# Side-chain mutations in a nanobody modelled against a bacterial Tudor domain protein

A site built from polar loops and short stretches of strand is hard to bind, because each group stripped of water needs a new partner. The target here, a hypervirulence associated protein TUDOR domain-containing protein from Alphaproteobacteria, presented such a site to a 122-residue nanobody. All structures and binding effects below were computed, and none was measured.

Target sequence: MRREFEHGDAVSWDTSQGKTEGRVVRKQTSQTKIKGHIVKASAENPQYIVESDKSGKRAAHKPEELRKV

Starting binder sequence: DVQLVESGGGLVQPGGSLRLSCAASGFTLSIYRMGWFRQAPGKEREFIGAIDSGDGETWYAYSEKGRFTISRDNSKNTLYLQMNSLRPEDTAVYYCAADTSPDIDSDKWNYWGQGTLVTVSS

Predicted complex (target, then binder):
């Protein structure tokens, strides 16, 4: 059973500067772009777009990379 | 050298509007993620919103109530923050920032302007 999240869920994840916290923006099931980089998401391999509370920056993460706070 | 220079701040009455500018030099603004922040006296710096590289998708702090709009003019290499319905609590120094790092997972911004003061008072 894979983890599922909803818009607005408080989550944490790892960054190059350590763990940070933020909110789930949406579930991504198709290719998109973040920070000029292509995020290869699909229905079979979805990712979540998250937004840092500290920096406001958005990132894409696989479900297993996120934890509810 | 990379520089960001904010302008357009000043004294405005409650309910008023201002458009802030952030002139970039030393790089092409549209190839990096750009953001606006503010810092009120005695408070921590606060994220307002950002515009992504490429397509220019914008997003705003979770608490933002739709009074601010971010845009850019690539021909002038300038980022804008349109602020409407201003309130005394919007009084702060406003900063623009650029994220030029290739690290997609970085939670920090690389370059900052010196700030422009906005005072909202009757």
């Amino acid at each position: 059973m894979r983890r599922e999240f909803e818009h607005g869920d408080a989550v944490s994840w790892d960054t190059s500067q350590g763990k940070t916290e933020g909110r789930v923006v949406r579930k991504q099931t198709s290719q998109t772009k973040i920070k000029g980089h292509i995020v290869k998401a699909s229905a079979e391999n979805p990712q979540y777009i998250v937004e840092s509370d500290k920096s406001g920056k958005r990132a894409a993460h696989k479900p297993e990379e996120l934890r509810k706070v | 050298d990379v520089q960001l220079v904010e302008s357009g701040g000043g004294l405005v009455q409650p309910g008023g509007s201002l458009r802030l500018s952030c002139a970039a030099s030393g790089f092409t603004l549209s190839i990096y993620r750009m953001g606006w922040f503010r810092q009120a006296p005695g408070k921590e710096r606060e994220f307002i919103g950002a515009i992504d590289s490429g397509d220019g998708e914008t997003w705003y702090a979770y608490s933002e109530k739709g009074r601010f709009t971010i845009s850019r003019d690539n021909s002038k290499n300038t980022l804008y923050l349109q602020m409407n319905s201003l309130r005394p609590e919007d009084t702060a120094v406003y900063y623009c920032a650029a994220d030029t790092s290739p690290d997609i997972d970085s939670d920090k911004w690389n370059y900052w302007g010196q700030g422009t003061l906005v005072t909202v008072s009757s």

Residues were numbered sequentially along each chain, without an antibody numbering scheme. Each step was compared with the working design, the best obtained up to that point.

## 1. D99Y

Binder Asp99, in CDR3, formed salt bridges with target Lys35 and Lys57. Modeling suggested that, upon D99Y, the binder lost affinity. The variant could not be placed reliably, but a bulky, neutral ring probably could not replace a carboxylate between lysines.

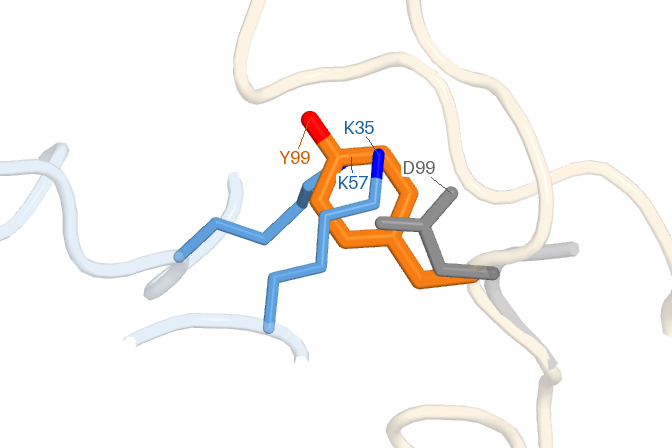
D99Y overlaid on the earlier pose beside target Lys35 and Lys57, with the old side chain gray, the new one orange and target residues blue. Throughout, dashed lines are the polar contacts of just the one model drawn; a bond that most other predictions lack is treated as absent in the text.

## 2. S53F

Binder Ser53, in CDR2, had no persistent target contact. The S53F variant was predicted to bind about as well, and was not kept. Phenylalanine found no stable partner either, suggesting that its ring added little, and binder Trp59 lost contact with target Glu51.

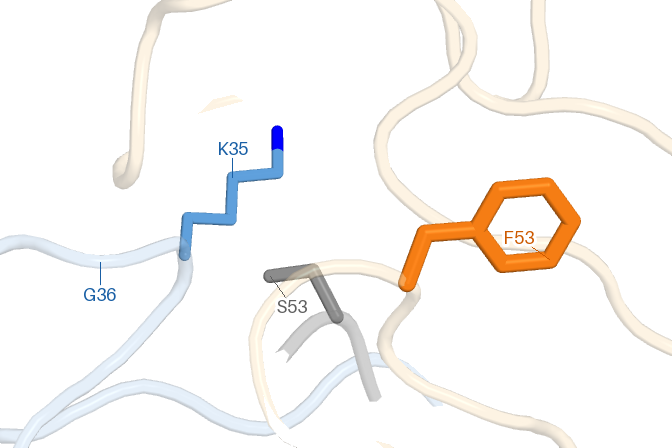
S53F with target Lys35 and Gly36.

## 3. P102D/D105T

In CDR3, binder Pro102 grazed target Lys35 and His37, while binder Asp105 brushed target Thr15, Ser16 and His61. P102D/D105T seemed to enhance predicted affinity and became the working design.

Thr105 hydrogen-bonded to the target Ser16 backbone, whereas Asp102 made no lasting contact. Binder Ser101 gained a hydrogen bond to target Lys35, although binder Trp59 and Ile104 lost packing against target Glu51 and Lys35, respectively. The new bonds may explain the gain, but neither mutation could be credited alone.

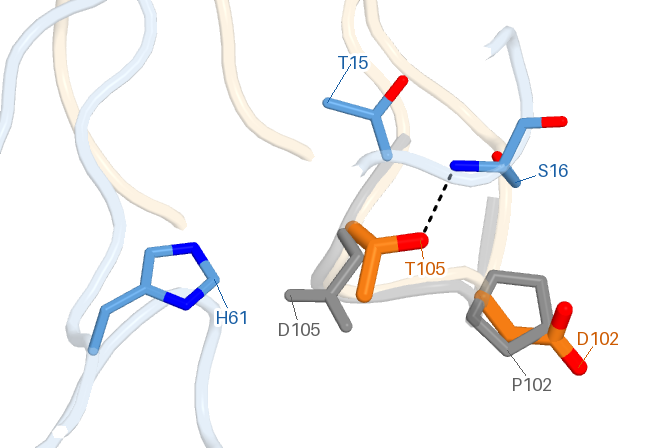
P102D/D105T with target Thr15, Ser16 and His61.

## 4. I104E

Binder Ile104, in CDR3, rested against target His37. With I104E, the modelled grip loosened. Glutamate kept that packing, but binder Arg33 lost its backbone partner at target Arg58 and approached the like-charged target Lys35, which lost hydrogen bonds from binder Asp52 and Ser101. Another charge in this acidic loop may have disturbed its surroundings.

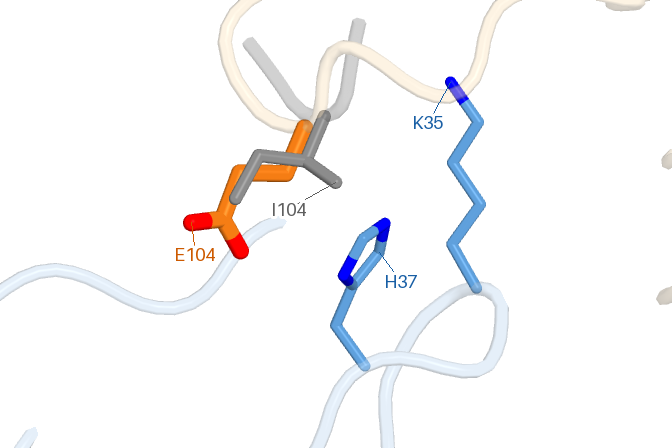
I104E with target Lys35 and His37.

## 5. S106V

Binder Ser106, in CDR3, hydrogen-bonded to target Gln17 and, through its backbone, to target Lys57. Modeling suggested that S106V cost the binder much of its affinity. No dependable complex emerged. Valine lacks the hydroxyl and adds a branch, and either difference could have mattered.

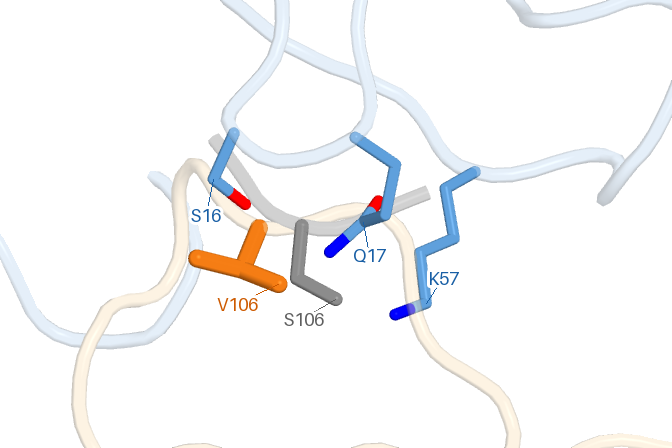
S106V overlaid on the earlier pose, with target Ser16, Gln17 and Lys57.

## 6. T105S

Binder Thr105 hydrogen-bonded to the target Ser16 backbone. The T105S variant was predicted to bind worse, and its placement was uncertain. Since serine retains a hydroxyl, threonine's methyl group may have helped orient that group or shape the loop.

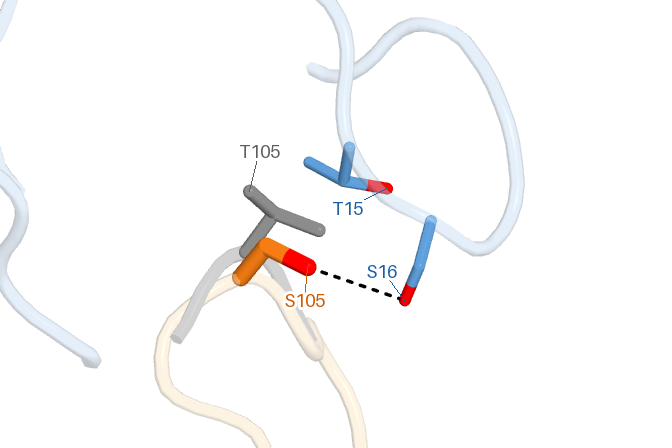
T105S with target Thr15 and Ser16.

## 7. W109H

Binder Trp109, in CDR3, lay against target Lys57 and hydrogen-bonded to the target Ser55 backbone. W109H seemed to diminish predicted affinity sharply. The variant had no trustworthy binding geometry, but the smaller ring was perhaps unable to cover the lysine while reaching the backbone.

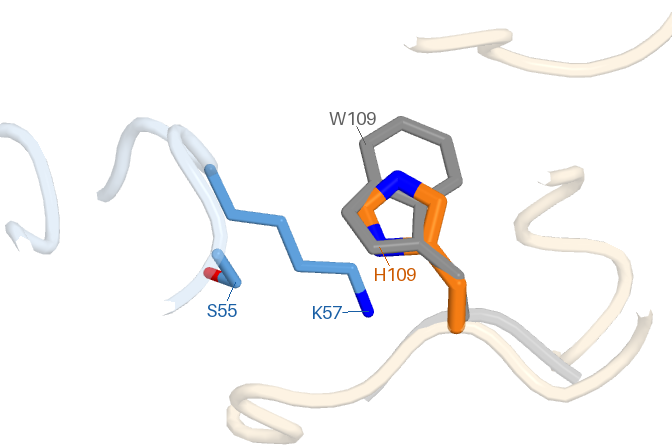
W109H with target Ser55 and Lys57.

## 8. S106I

This mutation again replaced binder Ser106, the partner of target Gln17 and Lys57. The computed grip of the S106I variant loosened greatly, with no convincing arrangement on the target. Together with valine, isoleucine suggested that this position tolerated branched hydrocarbon poorly.

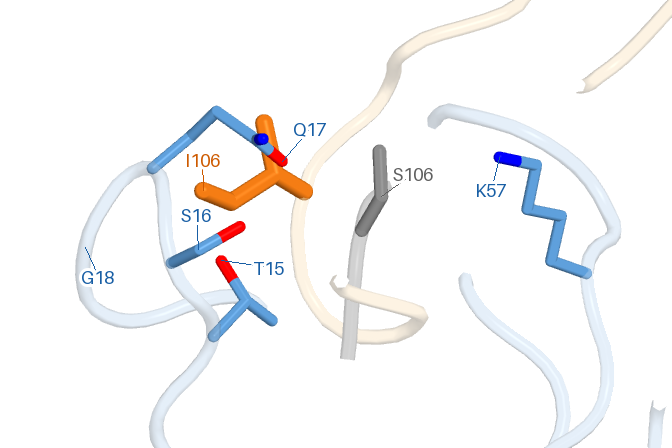
S106I overlaid on the earlier pose, with target residues including Ser16, Gln17 and Lys57.

## 9. S101D

Binder Ser101, in CDR3, hydrogen-bonded to target Lys35 through both backbone and side chain. Modeling suggested that, upon S101D, the binder lost affinity.

Aspartate kept only the backbone bond. Binder Ile104 regained packing on target Lys35, but binder Asp52 and Asp103 lost bonds to that lysine, as did binder Thr105 to target Ser16. Hydroxyl geometry apparently mattered more here than complementary charge.

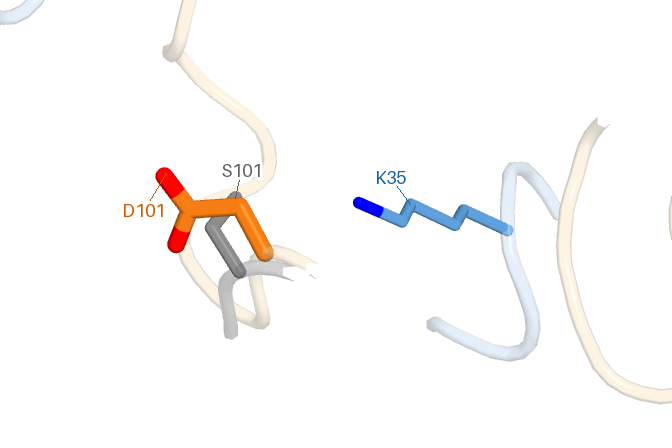
S101D with target Lys35.

## 10. I104S

Binder Ile104 still leaned on target His37. The I104S variant was expected to bind worse. Serine scarcely reached the histidine, and binder Ser101 and Asp103 lost hydrogen bonds to target Lys35. Binder Thr105 switched to using its backbone to hold target Ser16. Isoleucine's bulk had probably braced the loop.

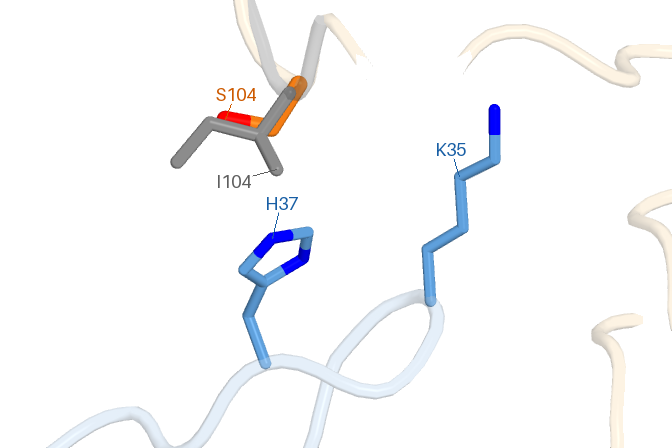
I104S with target Lys35 and His37.

## 11. R33E

Binder Arg33, in CDR1, touched target Lys35 and hydrogen-bonded to the target Arg58 backbone. R33E seemed to enhance modelled affinity and joined the working design.

Glutamate stayed against target Lys35 and formed a salt bridge with target Lys57, which lost its bond to the binder Ser106 backbone. Exchanging repulsion for attraction beside these lysines likely outweighed the lost hydrogen bonds.

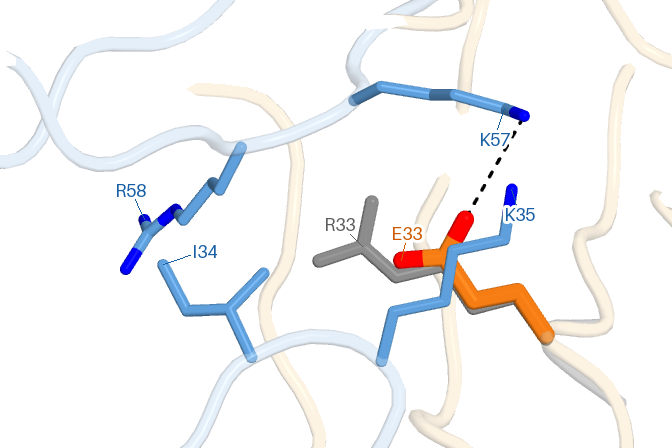
R33E with target Ile34, Lys35, Lys57 and Arg58.

## 12. I104E

Binder Ile104, packed against target His37, was again changed to glutamate, now alongside binder Glu33. The predicted grip loosened. Glu104 added a hydrogen bond to the histidine and Glu33 bridged to target Lys35, but binder Ser101 lost its bonds to that lysine. As before, glutamate appeared to unsettle neighbouring contacts.

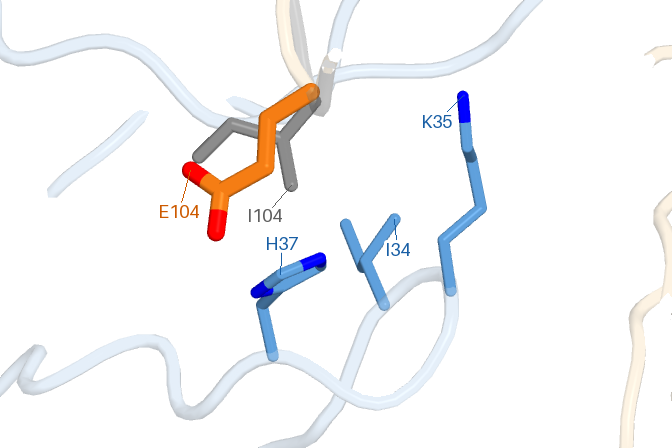
I104E with target Ile34, Lys35 and His37.

## 13. D103S/I104H

Binder Asp103 hydrogen-bonded to target Ser16 and, by its backbone, to target Lys35, while binder Ile104 contacted target His37. Modeling suggested a large loss of affinity upon D103S/I104H.

Ser103 kept the serine contact, and His104 kept the packing and took over the backbone bond. However, binder Ser101 lost its backbone bond to target Lys35, and binder Thr105 released target Ser16. The loop may have shifted, through either mutation or both.

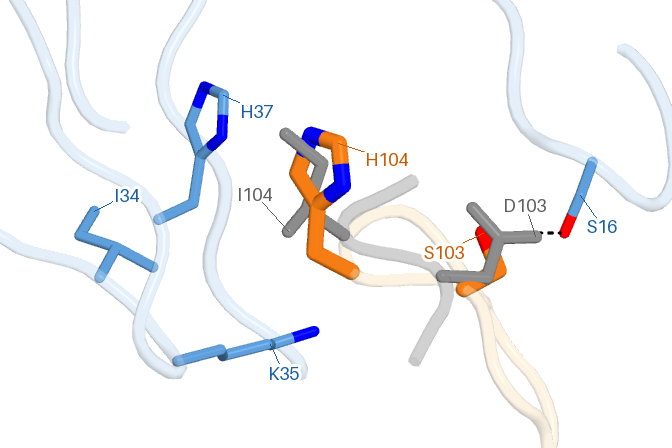
D103S/I104H with target Ser16, Ile34, Lys35 and His37.

## 14. E57D/D107S

Binder Glu57, in CDR2, only skimmed target Arg26. Binder Asp107, in CDR3, hydrogen-bonded to target Thr20, Ser52 and Ser55, paired with target Lys54, packed against target Thr15 and Thr20, and held target Gln17 through its own backbone. The E57D/D107S variant was predicted to bind far worse.

Asp57 had no stable partner, Ser107 bonded only to target Gln17, and binder Thr105 lost its hydrogen bond. Loss of the aspartate's network was the likelier cause, although the mutations were not separated.

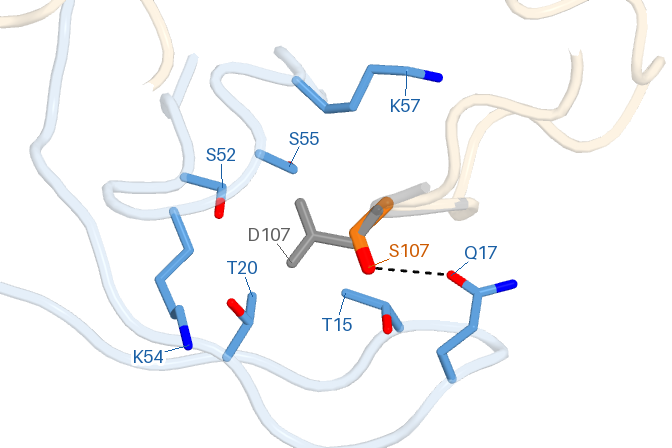
D107S with target residues including Gln17, Thr20, Ser52, Lys54 and Ser55.

## 15. D107L

Binder Asp107, set among the target's hydroxyls, was next mutated alone. D107L seemed to diminish computed affinity severely. Leucine preserved the threonine packing and the backbone bond to target Gln17, but none of the side chain's polar contacts. Filling the space was apparently insufficient.

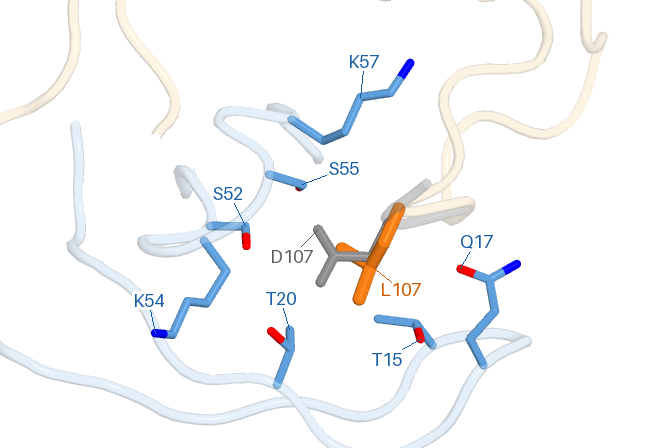
D107L with target residues including Thr15, Gln17, Thr20, Ser52 and Ser55.

## 16. D107E

This mutation lengthened binder Asp107, the partner of target Thr20, Ser52, Lys54 and Ser55, while keeping its charge. The modelled grip of the D107E variant loosened, though less than with leucine.

Glutamate retained the hydroxyl bonds but lost the salt bridge, and binder Ser101 lost its backbone bond to target Lys35. Despite gains elsewhere, including a bond from binder Asp102 to target His37, the extra methylene probably worsened the fit.

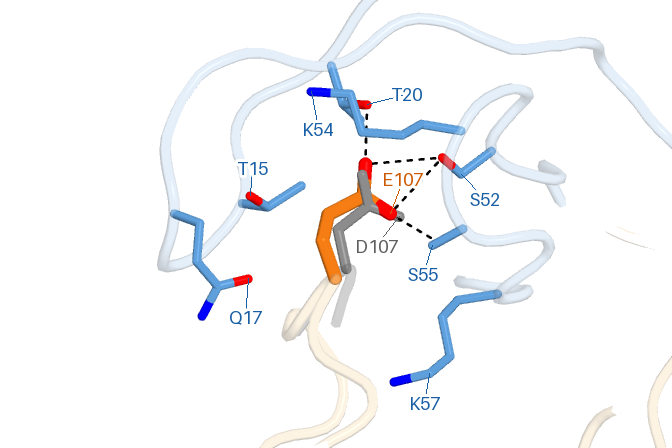
D107E with target residues including Thr20, Ser52, Lys54 and Ser55.

## 17. S53V

Binder Ser53 now made glancing contact with target Lys35 and Gly36. Modeling suggested that, upon S53V, the binder gained affinity, and the mutation was kept. Valine had no persistent target partner, so contacts explained neither the gain nor why phenylalanine had been neutral in the starting design.

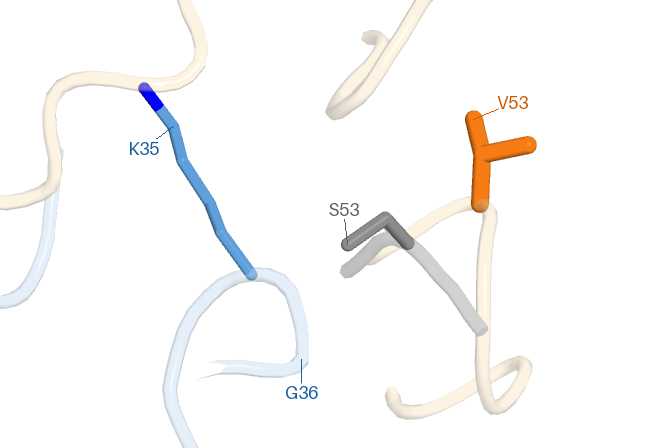
S53V with target Lys35 and Gly36.

## The resulting design and the target's preferences

The best design carried R33E/S53V/P102D/D105T. It was predicted to bind far better than the starting design, with moderate confidence in its modelled interface.

Final binder sequence: DVQLVESGGGLVQPGGSLRLSCAASGFTLSIYEMGWFRQAPGKEREFIGAIDVGDGETWYAYSEKGRFTISRDNSKNTLYLQMNSLRPEDTAVYYCAADTSDDITSDKWNYWGQGTLVTVSS

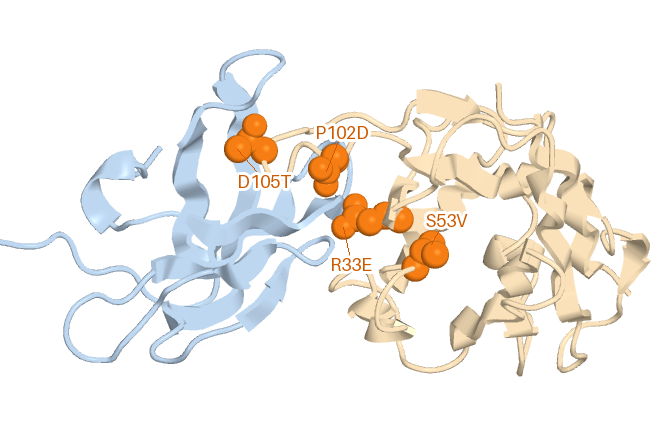
The final complex, with the target pale blue, the binder pale orange and side chains differing from the start as orange spheres.

The predictions favored carboxylates at binder positions 33 and 99, facing target Lys35 and Lys57, and specifically aspartate at binder position 107, among target Thr20, Ser52 and Ser55. Elsewhere in the binder's CDR3, they favored small hydroxyl side chains at Ser101 and Ser106, threonine at 105, hydrophobic Ile104 against target His37, and the large ring of Trp109 against target Lys57. Binder Val53 was preferred for unexplained reasons, while binder Asp102 and Asp103 made hydrogen bonds in the final model but were never varied alone.

In the binder, the predictions argued against arginine at 33, tyrosine at 99, branched hydrocarbon at 106, histidine at 109, polar replacements at 104, and a neutral or longer side chain at 107. Acidic residues at 101 and 104 were also disfavored, so negative charge appeared useful only where it fitted the surrounding hydrogen bonds.